# Designing a minibinder against a plant peptidase M41 domain-containing protein

The target was a peptidase M41 domain-containing protein from Viridiplantae.

Target sequence, possibly a single domain: MYANCCSAPFLLDRVLKHEAAHFLLGYLVGVPITGYSVELGREHTEFAEAKIQQRIIERQLTDEEIDSLALVAVAGMAAEGREYEEVMGQTADLYDLQRLLLRSKTKLSDAQQQNITRWAVWSAAGLLRSHAEEHKALIEAMRRGASVAECVQVIESAGGSK

Starting minibinder, 76 residues: EELSEDEEEIIEEMVDFFLNIGEDEESAHASREKFDQIFEFLKKNPEIKKKFIKRLEEENGEVAKFALVFLLPEDQ

Backbone model:
């Protein structure tokens, strides 16, 4: 993560775009969301999977779970890569993806991991493009400090998702 | 220079997939398997890959620019 200096509005906009993408794709693929933060240096989106890990003994992930979670993991960089030159959050998302892929039930070669990464970024960008109104509405909800429940309601109102 | 009808159909199907990836509410796993198949096919058929990228560029320059980052090896 890089610290941009003094201007809060530009940095906040990038953080909002990044974290809203994680939240939205988590919603779209059905990963339960337990929280988020857009504070500089503490930005993140929390998913129940991360909190459940201490209760699950060495659970490996199926191919379907890996593919769904990969989309969520790279969502922030996919959102930033569409509008910003070099993405400050890109390294964190890729690191999280690498950690996720180590949990795969199917052994993944380096080439297979690269392909999943390529696909995930491309597919996440497509999801963000096709749900651009939801993404935009979510950004504004997060800007005003909306609760997780309010953020979900905003997504559903903007897209008509059921 | 000119493609066969079969090659043209294959290219158009791949272009449609890439333009609509993430938009068809296809399952993530099904999407990834199809992506892997197309990626391997393009690697083995560089002549088709070049025409695919050109066709993709004609349909959507932003999608094509994004694809170039991930589909073309930087071997030159």
């Amino acid at each position: 993560m890089y610290a941009n200096c003094c201007s809060a509005p530009f940095l906040l906009d990038r953080v909002l775009k990044h974290e809203a993408a994680h939240f939205l794709l988590g919603y779209l693929v059905g990963v339960p969301i337990t929280g988020y933060s857009v504070e500089l240096g503490r930005e993140h989106t929390e998913f129940a999977e991360a909190k459940i890990q201490q209760r699950i003994i060495e659970r490996q992930l199926t191919d379907e779970e890996i593919d769904s979670l990969a989309l969520v993991a790279v969502a922030g960089m996919a959102a930033e890569g569409r509008e910003y030159e070099e993405v400050m959050g890109q390294t964190a998302d890729l690191y999280d993806l690498q950690r996720l892929l180590l949990r795969s039930k199917t052994k993944l070669s380096d080439a297979q991991q690269q392909n999943i990464t390529r696909w995930a970024v491309w597919s996440a960008a497509g999801l963000l493009r096709s749900h651009a109104e939801e993404h935009k509405a979510l950004i504004e909800a997060m800007r005003r400090g909306a609760s997780v429940a309010e953020c979900v309601q905003v997504i559903e109102s903007a897209g008509g998702s059921k | 220079e000119e493609l066969s009808e079969d090659e043209e159909e294959i290219i158009e199907e791949m272009v449609d997939f890439f333009l609509n990836i993430g938009e068809d509410e296809e399952s993530a796993h099904a999407s990834r398997e199809k992506f892997d198949q197309i990626f391997e096919f393009l690697k083995k058929n560089p002549e088709i890959k070049k025409k695919f990228i050109k066709r993709l560029e004609e349909e959507n320059g932003e999608v094509a620019k994004f694809a170039l980052v991930f589909l073309l090896p930087e071997d030159q």

All structures and binding effects described here were computed and would need experiments to confirm them.

## The binder's loops and second helix

Design 1 made two replacements in the binder's loops, isoleucine 21 to leucine and leucine 71 to arginine, and was predicted to strengthen binding. Leu21 kept the contacts with target Trp122 and Ser123 and also reached Trp119, while binder position 71 let go of Trp122. Wider nonpolar coverage by Leu21 may have helped, although neither replacement was tested alone. Both were carried forward.

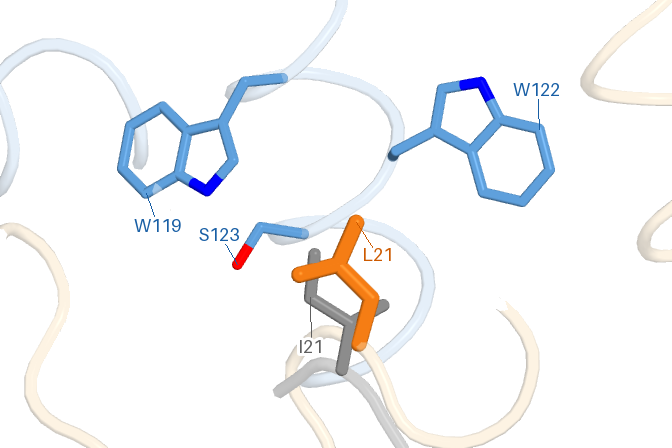
Isoleucine 21 to leucine beside target Trp119, Trp122 and Ser123, with the old side chain gray, the new one orange and target residues blue. Only one of the repeated predictions is pictured each time, with dashes for its possible hydrogen bonds; the text goes by what most predictions agree on, which may be fewer bonds.

Design 2 changed arginine 32 to glutamine, leucine 56 to valine and alanine 67 to leucine. It was expected to be a much weaker binder than design 1. Binder Arg32 had formed a salt bridge with target Asp67 and lain against Ile116 and Trp119. The neutral glutamine turned to target Gln112 and Asn115, and the binder shifted. Since the other two positions still touched target Trp122, the lost charge pair was a plausible cause.

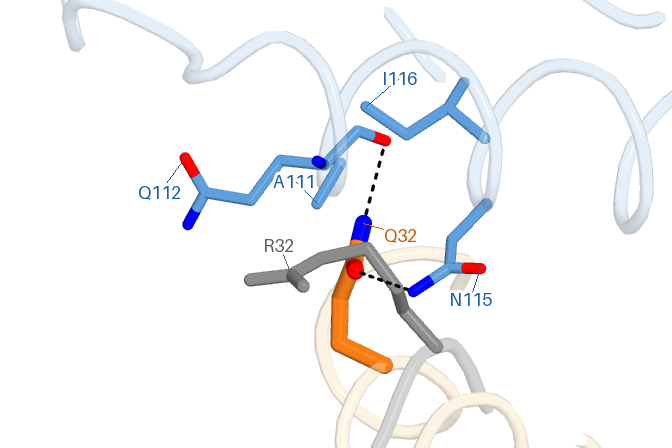
Arginine 32 to glutamine near target Gln112, Asn115 and Ile116, with the old binder superimposed on the new placement.

In design 3, arginine 32 to methionine and phenylalanine 66 to arginine were predicted to diminish binding greatly. No reliable bound arrangement emerged, so the new contacts were unknown. Methionine could not have kept the salt bridge to target Asp67, and a charge may have suited the largely nonpolar site around target Ala78, Val121 and Ala125 poorly.

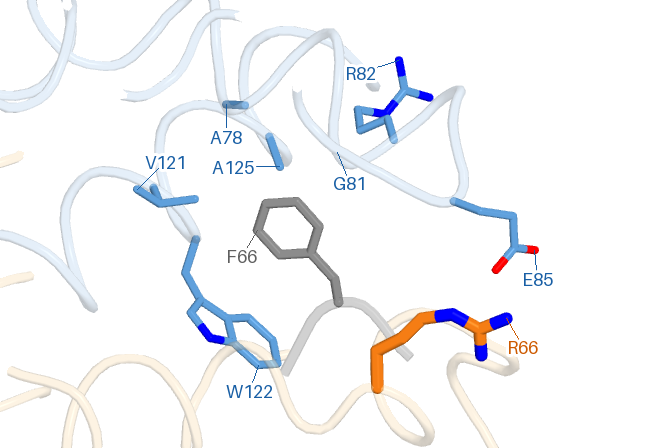
Phenylalanine 66 to arginine, overlaid on the earlier complex near target Ala78, Arg82, Val121, Trp122 and Ala125.

## The fourth helix and its neighbors around target Trp122

Design 4 combined phenylalanine 39 to methionine, lysine 43 to glutamine and valine 69 to methionine, which together were predicted to boost binding. Binder Val69 had made no lasting contact, but the longer methionine reached target Val121, a nonpolar pairing that may explain the gain. Binder Met39 kept target Asn115 but not Arg118, and position 43 stayed off the interface. This became the best design so far.

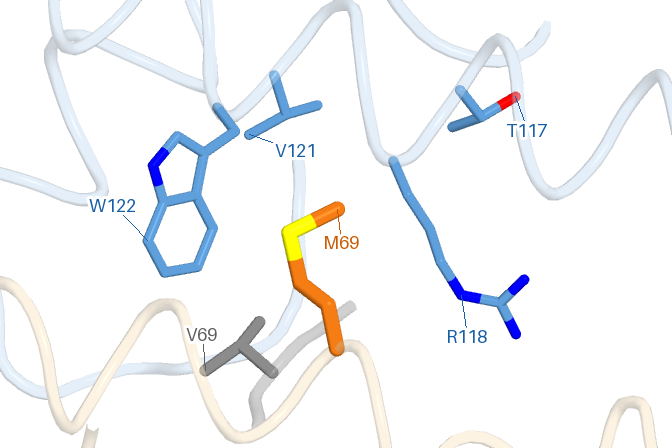
Valine 69 to methionine near target Thr117, Arg118, Val121 and Trp122, with the old binder superimposed on the new placement.

Design 5 changed leucine 21 to isoleucine, phenylalanine 66 to leucine and leucine 72 to lysine, leaving predicted binding about the same. Ile21 lost target Trp119, and Lys72 gave up a faint contact with target Arg118. Where Phe66 had covered target Gly81, Arg82, Val121, Trp122 and Ala125, leucine held only Trp122. New contacts from binder Phe70 and the Leu19 backbone perhaps compensated. Design 4 was retained.

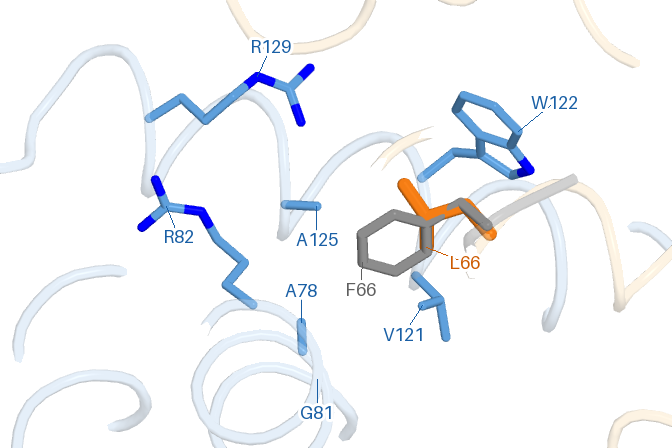
Phenylalanine 66 to leucine among target Gly81, Arg82, Val121, Trp122 and Ala125.

With histidine 29 to lysine, phenylalanine 66 to leucine and alanine 67 to phenylalanine, design 6 was expected to be a far weaker binder. Binder His29 had rested against target Asp63 and Glu64 and hydrogen-bonded to Asp67. Despite its positive charge, lysine left this acidic patch for target Ser68. Binder Leu66 lost target Arg82 and Val121, while binder Phe67 pressed on Trp122. Either leaving the patch or adding bulk could have been costly.

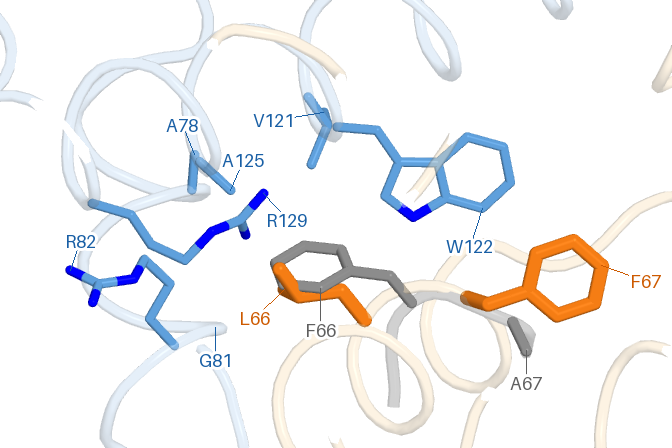
Phenylalanine 66 to leucine and alanine 67 to phenylalanine near target Gly81, Trp122 and Ala125.

Design 7 paired glycine 22 to tyrosine with phenylalanine 66 to leucine and was predicted to weaken binding sharply. Tyr22 only grazed target Leu127, and Leu66 sat loosely. Beside the tyrosine, binder Leu21 lost target Trp119, and binder Glu23 lost its salt bridge to target Arg129. The loop may have needed glycine's small size or flexibility to position these neighbors.

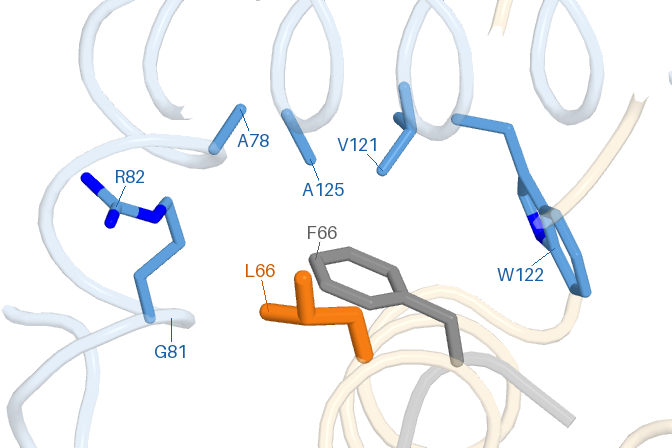
Phenylalanine 66 to leucine beside target Ala78, Gly81, Trp122 and Ala125.

Aspartate 36 to methionine and valine 63 to glycine, in design 8, made little difference to predicted binding. Met36 lay against target Gln112, Asn115 and Ile116, where aspartate had only brushed Asn115. However, Gly63 largely released target Trp122, and binder Glu62 lost its salt bridge to target Arg82. The gains and losses may have canceled, and neither replacement was kept.

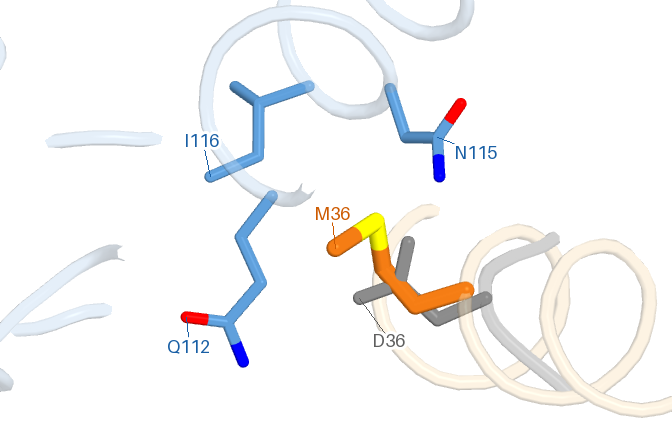
Aspartate 36 to methionine beside target Gln112, Asn115 and Ile116.

Design 9 changed phenylalanine 66 to leucine and phenylalanine 70 to leucine, and was expected to be a stronger binder than design 4. Leu66 touched target Trp122 and Ala125 and made a backbone hydrogen bond to Trp122. Position 70 remained marginal, skimming target Arg118 and Trp122. Leu66 had appeared before without an overall gain, so its value probably depended on its companions; two smaller side chains perhaps let the helix settle differently. This became the best design so far.

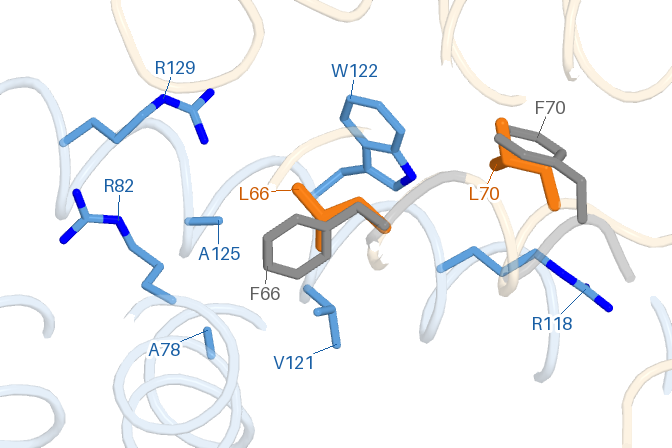
Phenylalanine 66 to leucine and phenylalanine 70 to leucine near target Arg118, Trp122 and Ala125.

## Around target Trp122 and Arg129

Design 10 introduced leucine 21 to isoleucine, glutamate 23 to arginine and arginine 71 to glutamine, and was predicted to diminish binding severely. Binder Glu23 had contacted target Gly126 and Ser130 and paired with Arg129, whereas arginine scarcely reached Ser130. Repulsion between like charges was a likely contributor. Ile21 added target Ser123, and Gln71 lost only a slight contact with target Arg118.

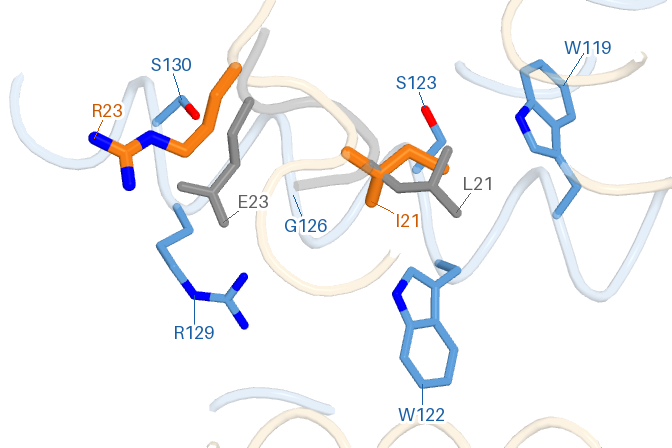
Leucine 21 to isoleucine and glutamate 23 to arginine near target Trp122, Gly126, Arg129 and Ser130.

In design 11, leucine 21 to valine and leucine 70 to glutamine were predicted to weaken binding greatly. Val21 touched target Trp122 and Ser123, but nearby binder Glu23 lost its salt bridge to target Arg129. The polar Gln70 made no persistent contact. The shorter, branched valine may have repositioned the loop, though its effect could not be separated from the glutamine's.

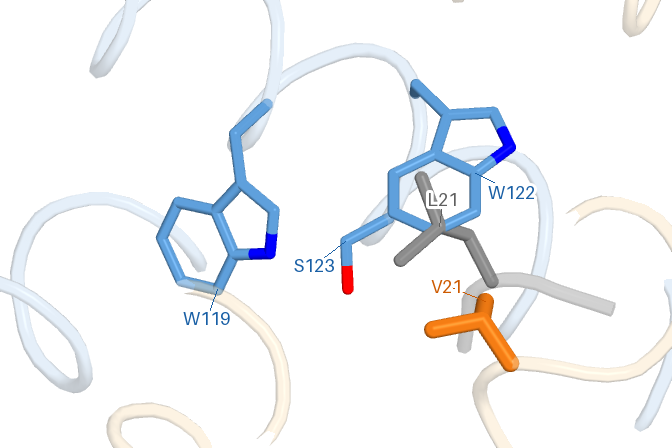
Leucine 21 to valine beside target Trp119, Trp122 and Ser123.

Design 12, with glutamate 62 to histidine and leucine 66 to tyrosine, was expected to be a weaker binder. Binder Glu62 had formed salt bridges with target Arg82 and Arg129; histidine instead met Tyr84 and Glu85. Binder Tyr66 left target Trp122 for Met77, Val87 and Val121 and hydrogen-bonded to Gln90. The binder shifted, and its new contacts apparently did not repay those it lost.

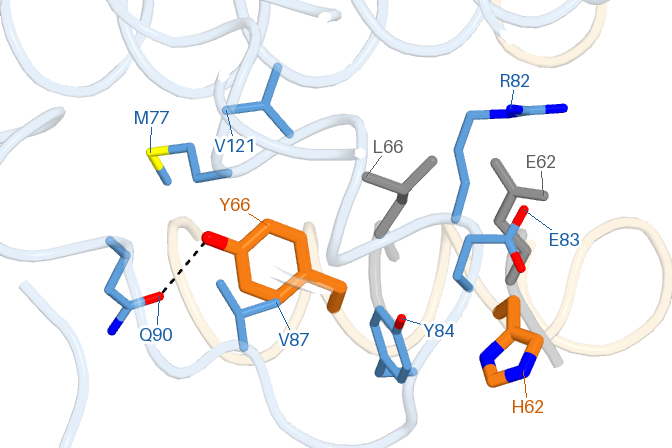
Leucine 66 to tyrosine and glutamate 62 to histidine near target Met77, Arg82, Tyr84 and Gln90, with the old binder superimposed on the new placement.

## Around target Arg118 and Trp119

Design 13 changed leucine 19 to phenylalanine and arginine 71 to tyrosine, and was predicted to diminish binding markedly. Neither position had much contact before or after, so local contacts did not explain the result. Elsewhere, binder Lys65 and Leu66 lost hydrogen bonds to target Gly81 and Trp122, respectively.

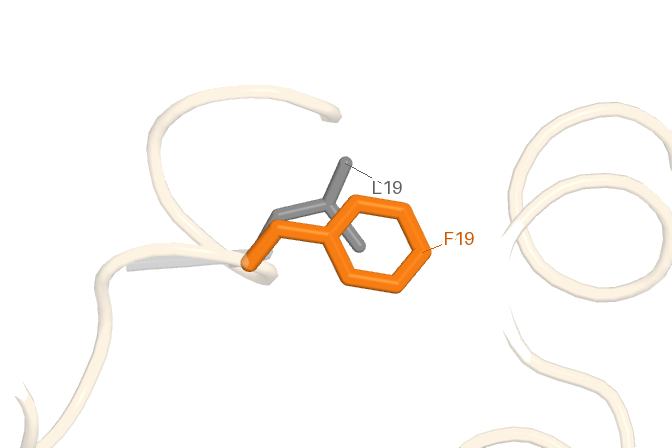
Leucine 19 to phenylalanine, with no target residue near enough to be drawn.

Alanine 67 to phenylalanine and methionine 69 to arginine gave design 14, which was expected to be a much weaker binder. Binder Met69 had lain across target Thr117, Arg118 and Val121. Arginine made no stable contact, perhaps being repelled by target Arg118. Binder Phe67 leaned on target Arg118 and Trp122, the binder moved, and its Glu62 salt bridges disappeared. As in design 6, a ring at position 67 may have been too bulky.

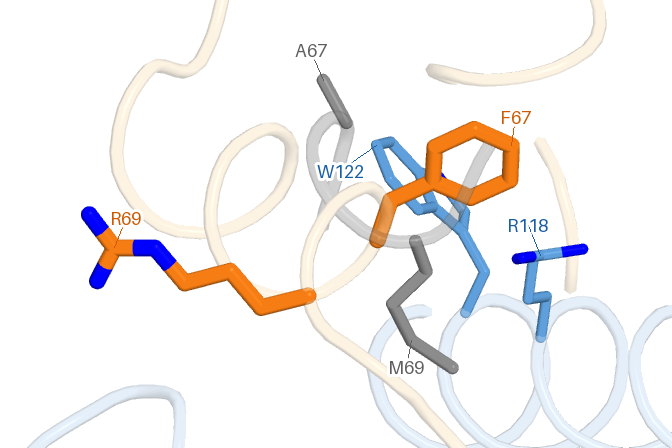
Methionine 69 to arginine and alanine 67 to phenylalanine near target Arg118 and Trp122, with the old binder superimposed on the new placement.

Design 15 combined phenylalanine 35 to leucine with leucine 56 to tryptophan and was predicted to weaken binding substantially. Leu35 kept target Trp119 but exchanged Arg118 for Asn115, possibly forfeiting a favorable pairing of an aromatic ring with arginine. Trp56 still touched target Trp122, but its bulk could have disturbed the fourth helix, where binder Lys65 lost its hydrogen bonds to the target backbone.

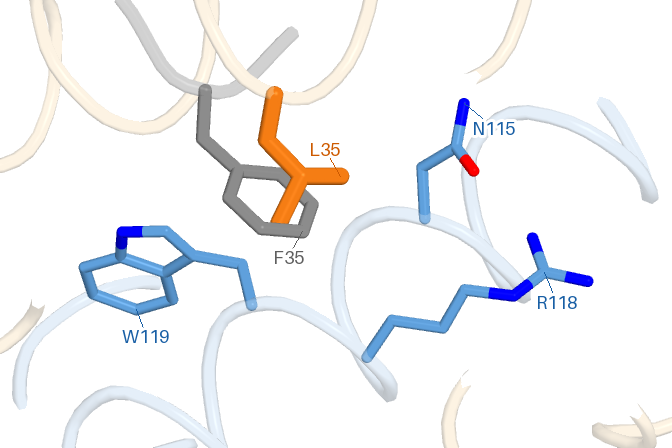
Phenylalanine 35 to leucine beside target Asn115, Arg118 and Trp119.

## The flanks at target Asn115 and Arg129

In design 16, leucine 21 to threonine and methionine 39 to valine were predicted to diminish binding steeply. Thr21 touched target Trp122 and Gly126, while the short Val39 nearly lost target Asn115. The binder shifted, and its Glu23 parted from target Arg129. This echoed design 11, suggesting that short, branched residues at position 21 supported the loop poorly.

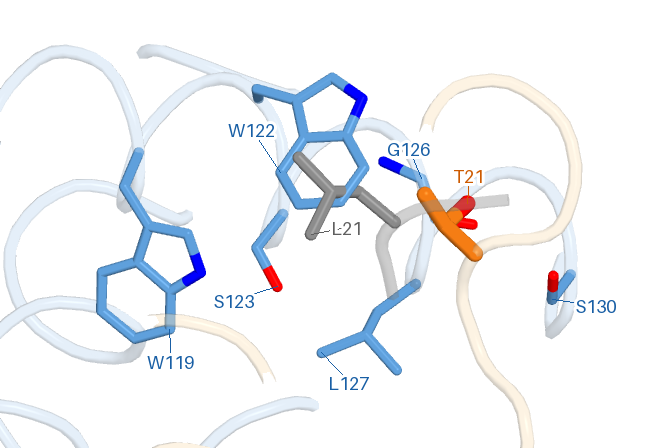
Leucine 21 to threonine near target Trp119, Trp122, Ser123 and Gly126.

Design 17 changed methionine 39 to leucine and glutamate 62 to aspartate. It was expected to be a far weaker binder. Leu39 preserved the contact with target Asn115, but Asp62 held neither target Arg82 nor Arg129, and hydrogen bonds from binder Lys65 and Leu66 vanished. Aspartate has glutamate's charge but is one carbon shorter, so reach probably mattered as well as charge.

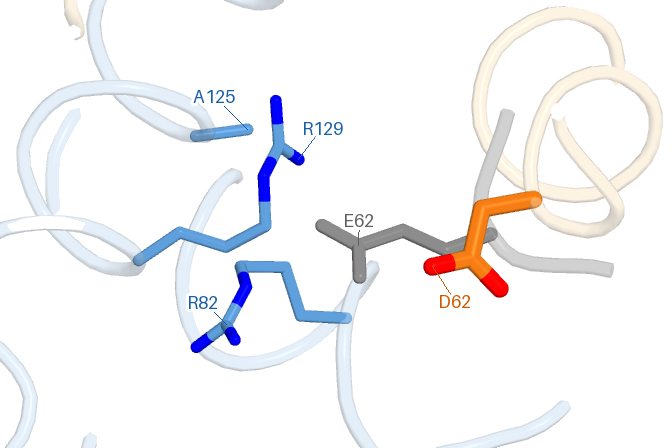
Glutamate 62 to aspartate beside target Arg82, Ala125 and Arg129.

Leucine 19 to glutamate and glycine 22 to histidine, in design 18, were predicted to weaken binding greatly. The Glu19 backbone hydrogen-bonded to target Arg129, and His22 bonded to target Gly126 and Ser130, which glycine had only skirted. Yet binder Glu23 lost its salt bridge, as in design 7. A large residue at position 22 seemed to displace a more valuable interaction than any it added.

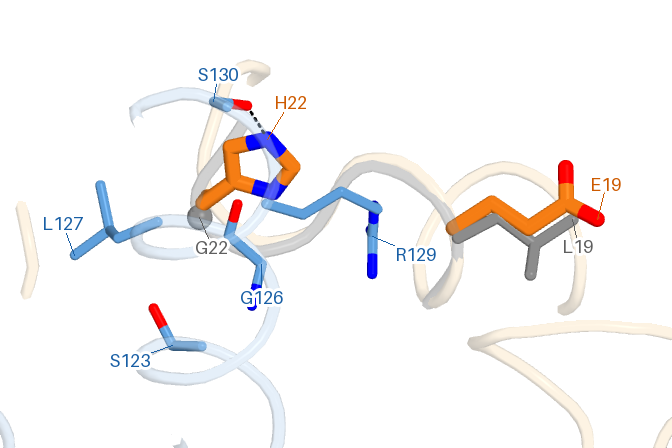
Glycine 22 to histidine and leucine 19 to glutamate near target Gly126, Leu127, Arg129 and Ser130.

## The whole interface

Design 9 was the best overall and was expected to be a much stronger binder than the starting sequence. It carried Leu21 and Arg71 from design 1, Met39, Gln43 and Met69 from design 4, and its own Leu66 and Leu70.

Final sequence: EELSEDEEEIIEEMVDFFLNLGEDEESAHASREKFDQIMEFLQKNPEIKKKFIKRLEEENGEVAKLALMLRLPEDQ

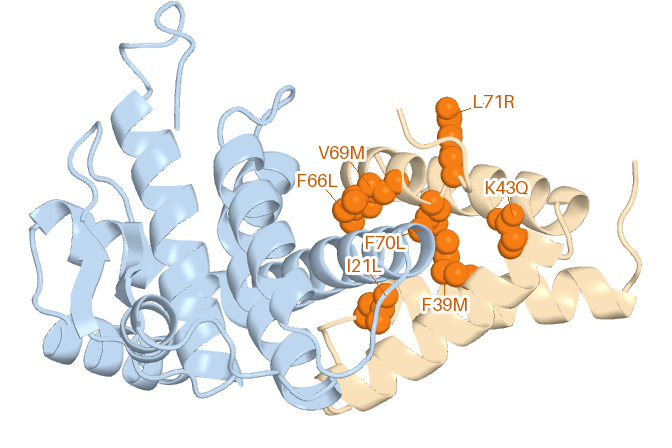
The final complex, with the target pale blue, the binder pale orange and side chains that differ from the start as orange spheres.

The predictions favored a nonpolar center. Binder Phe18, Leu21, Leu56, Val63 and Leu66 surrounded target Trp122, binder Ala28 and Phe35 covered target Trp119, and the long, flexible binder Met69 reached target Val121. Around this center they favored complementary polar side chains of sufficient length: binder His29 and Arg32 for target Asp67, binder Glu23 for target Arg129, binder Glu62 for target Arg82 and Arg129, and binder Lys65 for the target backbone at Gly81 and Tyr84.

Because replacements always came in groups, individual preferences remained inferences. Within that limit, the predictions favored keeping the binder's salt bridges intact and avoiding large residues at its positions 22 and 67, valine or threonine at 21, a shorter acid at 62, and a positive charge at 23, 66 or 69.